User: The target is a MOSC domain-containing protein from Alphaproteobacteria, possibly just one domain of it.

Target sequence: MLLIMVNMVHQRGKLIGIAIAPKRHAKMKCQDTALVSPECGISGDSRGKRKKRQVTILFEDDWSDVCSDLGESLHWTARRANFLVGGGVRAPQIIGTILVINNLLLRVNGETDPCAVMDYSRMGLQKALMSDWRGGVCCTVIEGGSASIGDIVTLK

Starting minibinder: MSEEEKSKIAEILYDIVAPNSEIAEQEEDSEESRIRDPIIDNSMYLLLLLGKDNKRAKELLEKYDE

The two are predicted to dock like this:
Amino acid sequence: MLLIMVNMVHQRGKLIGIAIAPKRHAKMKCQDTALVSPECGISGDSRGKRKKRQVTILFEDDWSDVCSDLGESLHWTARRANFLVGGGVRAPQIIGTILVINNLLLRVNGETDPCAVMDYSRMGLQKALMSDWRGGVCCTVIEGGSASIGDIVTLK
Amino acid sequence: MSEEEKSKIAEILYDIVAPNSEIAEQEEDSEESRIRDPIIDNSMYLLLLLGKDNKRAKELLEKYDE
């Protein structure tokens, strides 16, 4: 039995992408800032009423691995996530992890399941996203706030 | 499959996707949403595939994004 010691590791990344879908499955719109609330998720995003997945977060290195496996260089918005986090941090595979961006607090509820529409962007993308939570995490907004590209993302 | 048949299928898929997406955007997590979500997602995927080369499907996708 592998013993996994869970230490409080305060990894720090950088918010490098923000995108919203104004309607379900509409074209993703990249933007420089996000206003986030517990009531509605990201302002303007169509998915914020679903408390278990108000904000979805993709990690740059995880996405890079997906693209490498497919032999493609897909734009990260093909995943249809809200936030892209870089700086060497990968998806925390621990439900309850808190992501902190300024005053914004997000709680990880689980991995973000990829849907069939992924394969429209590239055949095989849905399956490629399933390993090791590399399709990202879905979050509930615990404390509202704002986030901008360049902000530090701290995993607690 | 004929272009007429593709266009008829596109209209059926649009009529599934559009109203159910409006409901899903206002809907909380529930058993109903768990059933609705894959219906929307799969129907949209099929509509997108038709939109690669069928004019009616392209028109409906543009209408959806308006």

All structures and binding changes here are computed, with no measurement to confirm them.

What happens with D29A? The binder's loop residue Asp29 rests against target Arg50 and Lys52 and hydrogen-bonds to the backbone of Lys51 and Lys52.

Model: Predicted affinity falls sharply, and the candidate has no reliable docked position. Alanine cannot make those side-chain hydrogen bonds, and it removes a negative charge that probably suits this basic loop.

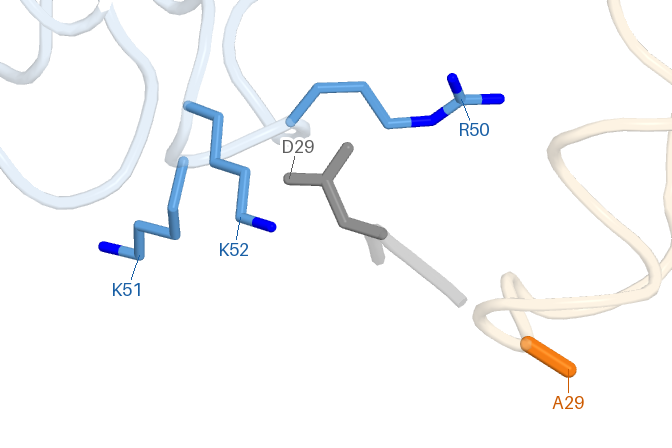
D29A, overlaid on the parent's pose near target Arg50, Lys51 and Lys52, with the old side chain gray, the new one orange and target residues blue. Each close-up shows one of several predicted models, with close polar atoms joined by dashes; the text follows the consensus of the predictions, so the two can differ.

User: What about K52H? The binder's Lys52, in helix 2, lies against target Tyr120.

Model: It underperforms badly in silico, with no dependable binding mode. Lysine's long, flexible chain may reach along the aromatic ring in a way the shorter, stiffer histidine cannot.

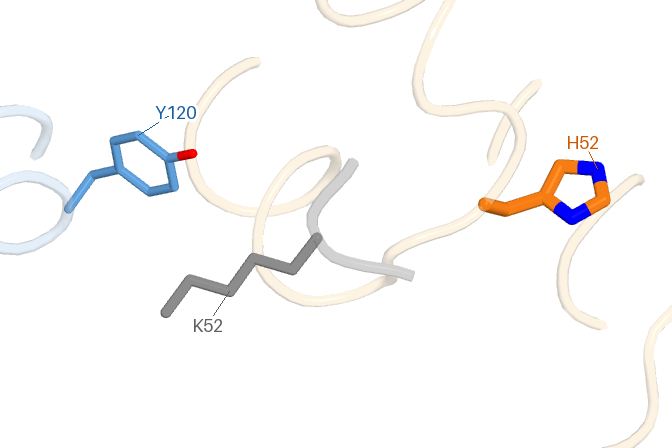
K52H, overlaid on the parent's pose beside target Tyr120.

User: And S33A? Binder Ser33, in helix 2, only grazes target Arg50.

Model: Predicted affinity rises, and this candidate becomes the parent. Ala33 grazes Arg50 just as lightly, so the contacts do not explain the gain. Alanine favors helices more than serine does and may steady this segment.

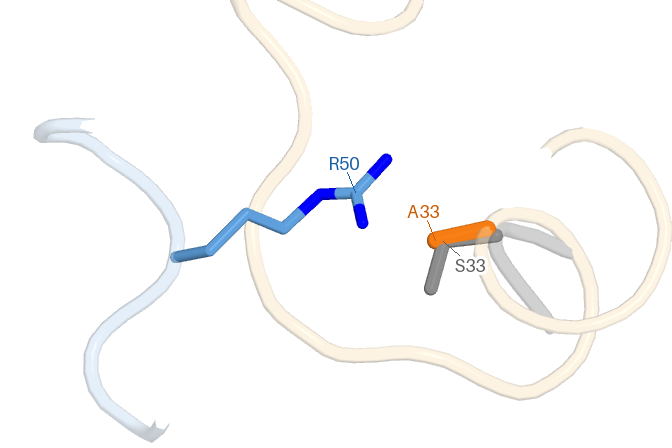
S33A beside target Arg50.

User: How does E27K fare? The binder's loop residue Glu27 forms a salt bridge and a backbone hydrogen bond with target Arg50.

Model: The result is a steep fall in predicted affinity, with the placement left uncertain. Reversing the charge probably turns attraction to Arg50 into repulsion.

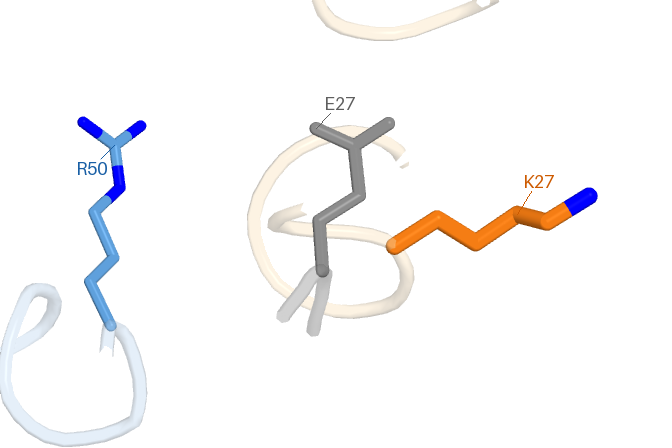
E27K beside target Arg50.

User: What does N42S do? Binder Asn42, in helix 2, just brushes target Ala116.

Model: This candidate greatly underperforms the parent in silico and finds no convincing fit. So faint a contact does not account for that, though serine might subtly disturb the helix.

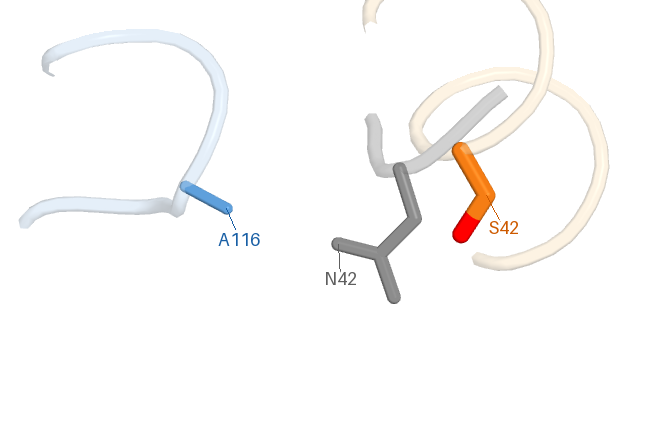
N42S near target Ala116.

User: And D65Y? Binder Asp65, in helix 3, has only glancing contact with target Ala26 and Lys27.

Model: Predicted affinity is essentially unchanged, so the parent stays. Tyr65 lies against target Ala26 and hydrogen-bonds to the backbone of His25, while binder Glu25 gains contact with target Lys23. However, binder Asp37 and Tyr64 stop packing against target Arg24, so gains and losses may cancel.

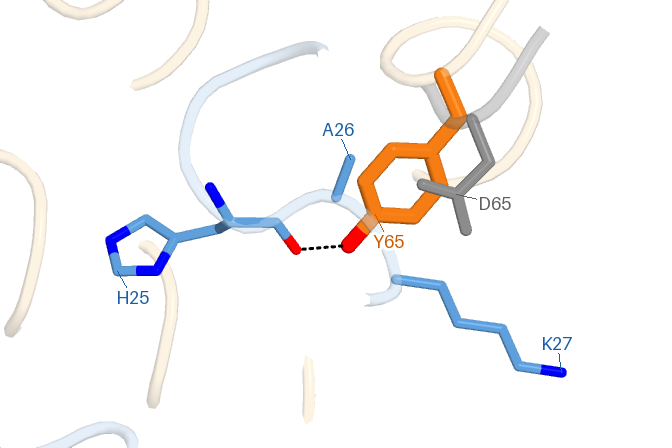
D65Y near target His25, Ala26 and Lys27.

User: What if E27V replaces the binder glutamate that pairs with target Arg50?

Model: Predicted affinity falls a long way, and no trustworthy complex emerges. Since neutral valine fares poorly as well as lysine, losing the salt bridge may be damaging even without added repulsion.

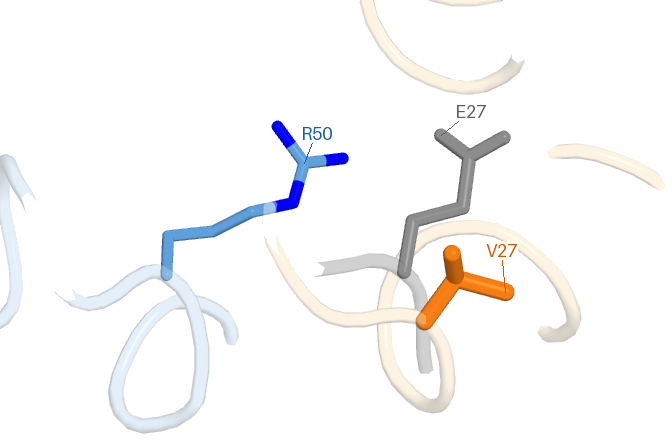
E27V beside target Arg50.

User: How about D37N? Binder Asp37, in helix 2, leans on target Arg24 and forms salt bridges with Arg24 and Arg50.

Model: In silico it underperforms by a wide margin, and its docking is unresolved. Asparagine is nearly the same size but neutral, which suggests that the arginines need the negative charge.

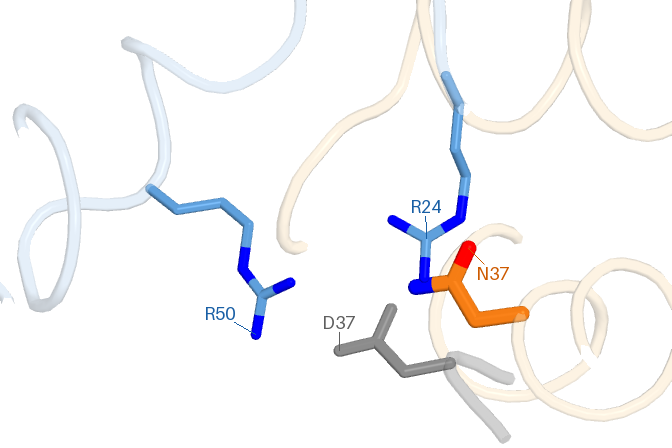
D37N near target Arg24 and Arg50.

User: And A24L? Binder Ala24, in helix 1, sits against target Arg24.

Model: Predicted affinity falls heavily, with no well-defined bound arrangement. Leucine is probably too bulky for this spot beside the arginine.

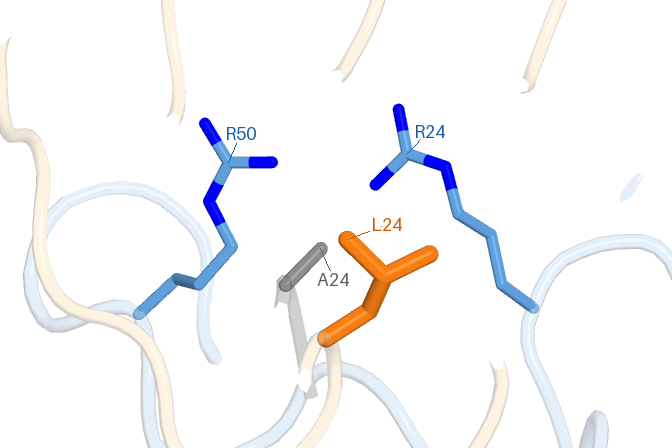
A24L near target Arg24 and Arg50.

User: What comes of A33R? The parent's Ala33 lightly contacts target Arg50.

Model: The candidate underperforms severely in silico and cannot be placed with confidence. Arginine brings bulk and positive charge close to Arg50, and either could interfere. Together with serine and alanine, it suggests that a small, helix-friendly residue suits this position.

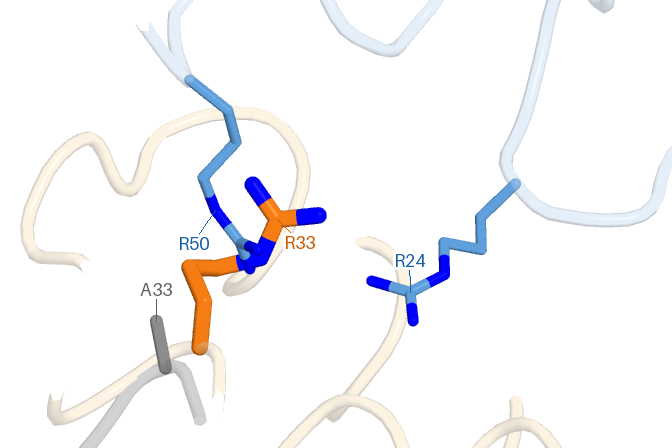
A33R, overlaid on the parent's pose near target Arg24 and Arg50.

User: What about D41N? Binder Asp41, in helix 2, forms a salt bridge with target Arg24, hydrogen-bonds to His25 and rests on Cys115.

Model: There is a large fall in predicted affinity, and the binding geometry becomes uncertain. An amide can still hydrogen-bond, so the lost charge pairing with Arg24 is the likely cause.

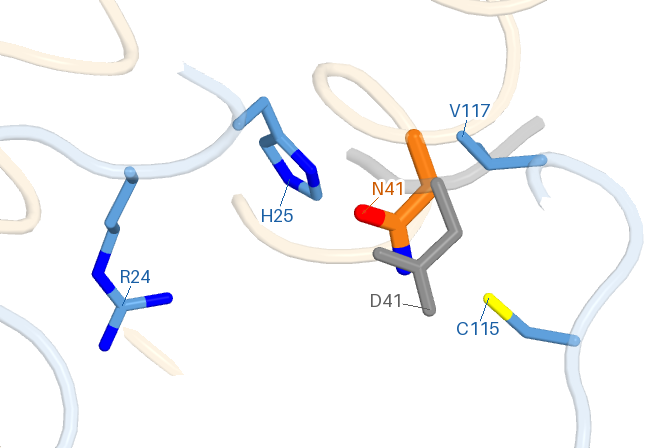
D41N among target Arg24, His25, Cys115 and Val117.

User: And E28Q? The binder's loop residue Glu28 only skims target Lys49 and Arg50.

Model: It falls far behind the parent in predicted affinity, without a credible docking. The direct contacts explain little, but charge acts at a distance, and Glu28 may help attract this basic loop.

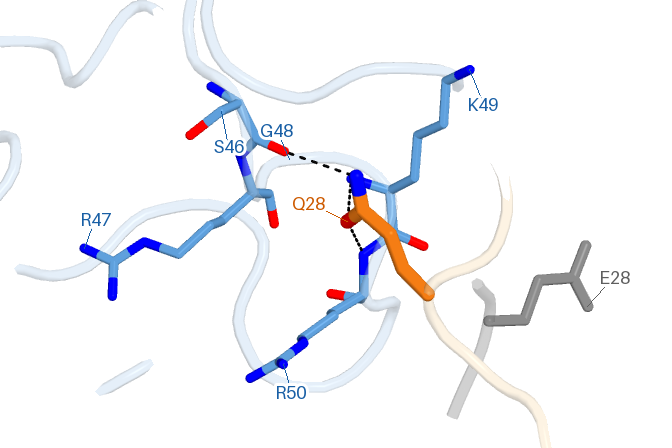
E28Q beside the target stretch from Ser46 to Arg50.

User: How does D37K do, replacing the binder aspartate that bridges target Arg24 and Arg50?

Model: Predicted affinity again falls sharply, leaving no settled pose. Lysine gives up the negative charge, as asparagine does, and probably repels the arginines too.

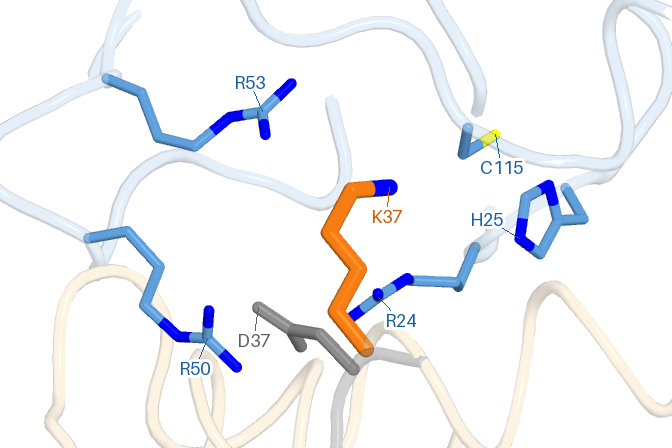
D37K, overlaid on the parent's pose near target Arg24, His25, Arg50, Arg53 and Cys115.

User: What happens with I40M? Binder Ile40, in helix 2, presses against target Arg24.

Model: It strongly underperforms in silico, and its position on the target is unclear. Both residues are hydrophobic, so shape may matter: compact, branched isoleucine could support the arginine better than flexible methionine.

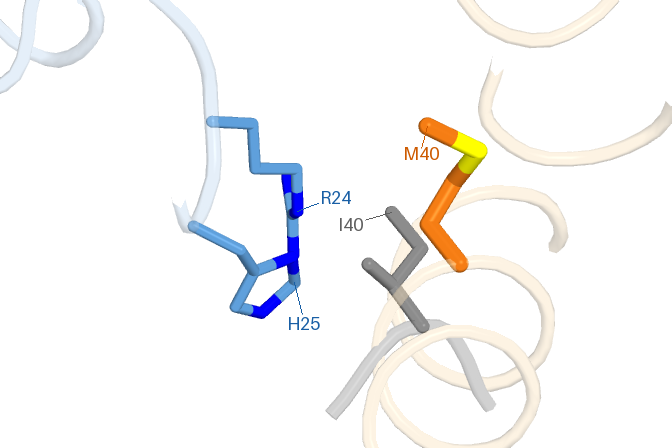
I40M near target Arg24 and His25.

User: And I16Y? Binder Ile16, in helix 1, has no lasting contact with the target.

Model: Predicted affinity falls substantially. Tyr16 makes no lasting contact either, but binder Asp37 and Ile40 lose their packing against target Arg24, while Asp41 gains packing against target His25. The larger ring may shift the binder's helices and alter the interface indirectly.

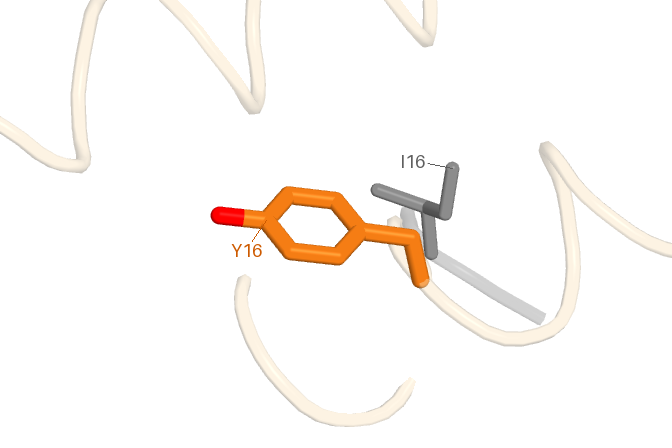
I16Y, with no target residue close enough to be drawn.

User: What about E25D? Binder Glu25, in helix 1, hydrogen-bonds to the backbone of target Arg24 and rests against Ser46.

Model: This candidate outperforms the parent in silico and replaces it. Asp25 keeps the hydrogen bond and lies against target Lys23 instead of Ser46. Binder Leu48 also gains contact with target Val117, and binder Tyr64 with target His25. The shorter acid may let the binder settle more snugly.

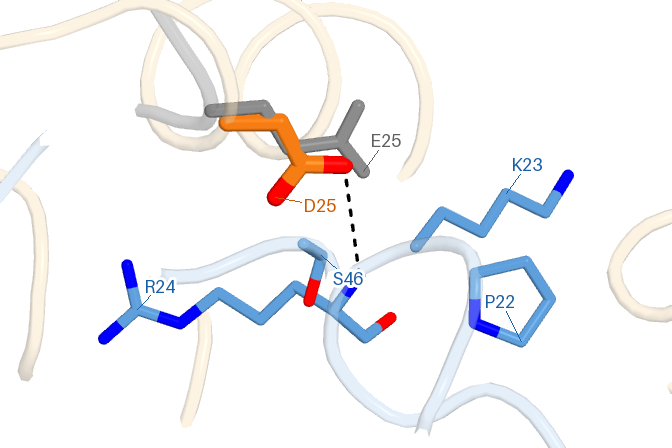
E25D near target Pro22, Lys23, Arg24 and Ser46.

User: Which design is best overall, and what does this target want from a binder?

Model: The best carries E25D/S33A. It far outperforms the starting design in silico, and its interface is predicted with confidence.

Final sequence: MSEEEKSKIAEILYDIVAPNSEIADQEEDSEEARIRDPIIDNSMYLLLLLGKDNKRAKELLEKYDE

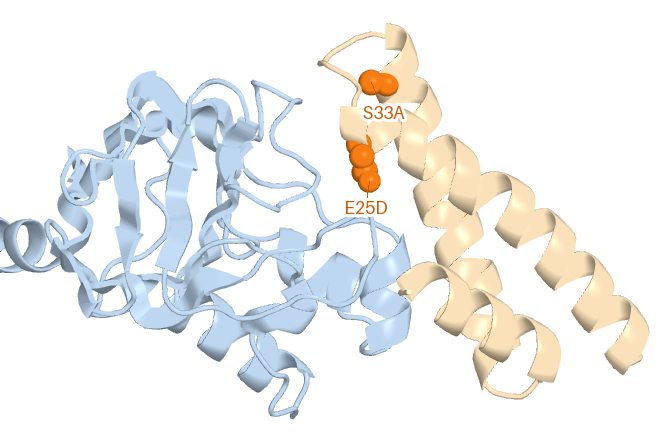
The final complex, with the target pale blue, the binder pale orange and the side chains that differ from the start as orange spheres.

The predictions favor acidic side chains facing the target's basic loops. Binder Glu27 pairs with Arg50, Asp41 with Arg24, and Asp37 with both, as well as Arg53 in the final design. Asp29 holds the backbone of target Lys51 and Lys52, Glu28 is best left acidic, and position 25 prefers aspartate to glutamate.

They also favor a close fit, with alanine at binder positions 24 and 33 and isoleucine at 40. Binder Met44, Tyr45, Leu48 and Lys52 cover the target helix around Val117 and Tyr120, while Tyr64 engages target Lys23 through His25. Of those binder residues, only Lys52 is varied, and it is preferred over histidine.

The changes to avoid, by these predictions, are neutralizing or reversing the acids facing Arg24 and the Arg50 loop, and adding bulk at binder positions 16, 24 or 33. Sparse contact does not make a position free to change: Asp65 tolerates tyrosine, but Ile16 and Asn42 are best kept.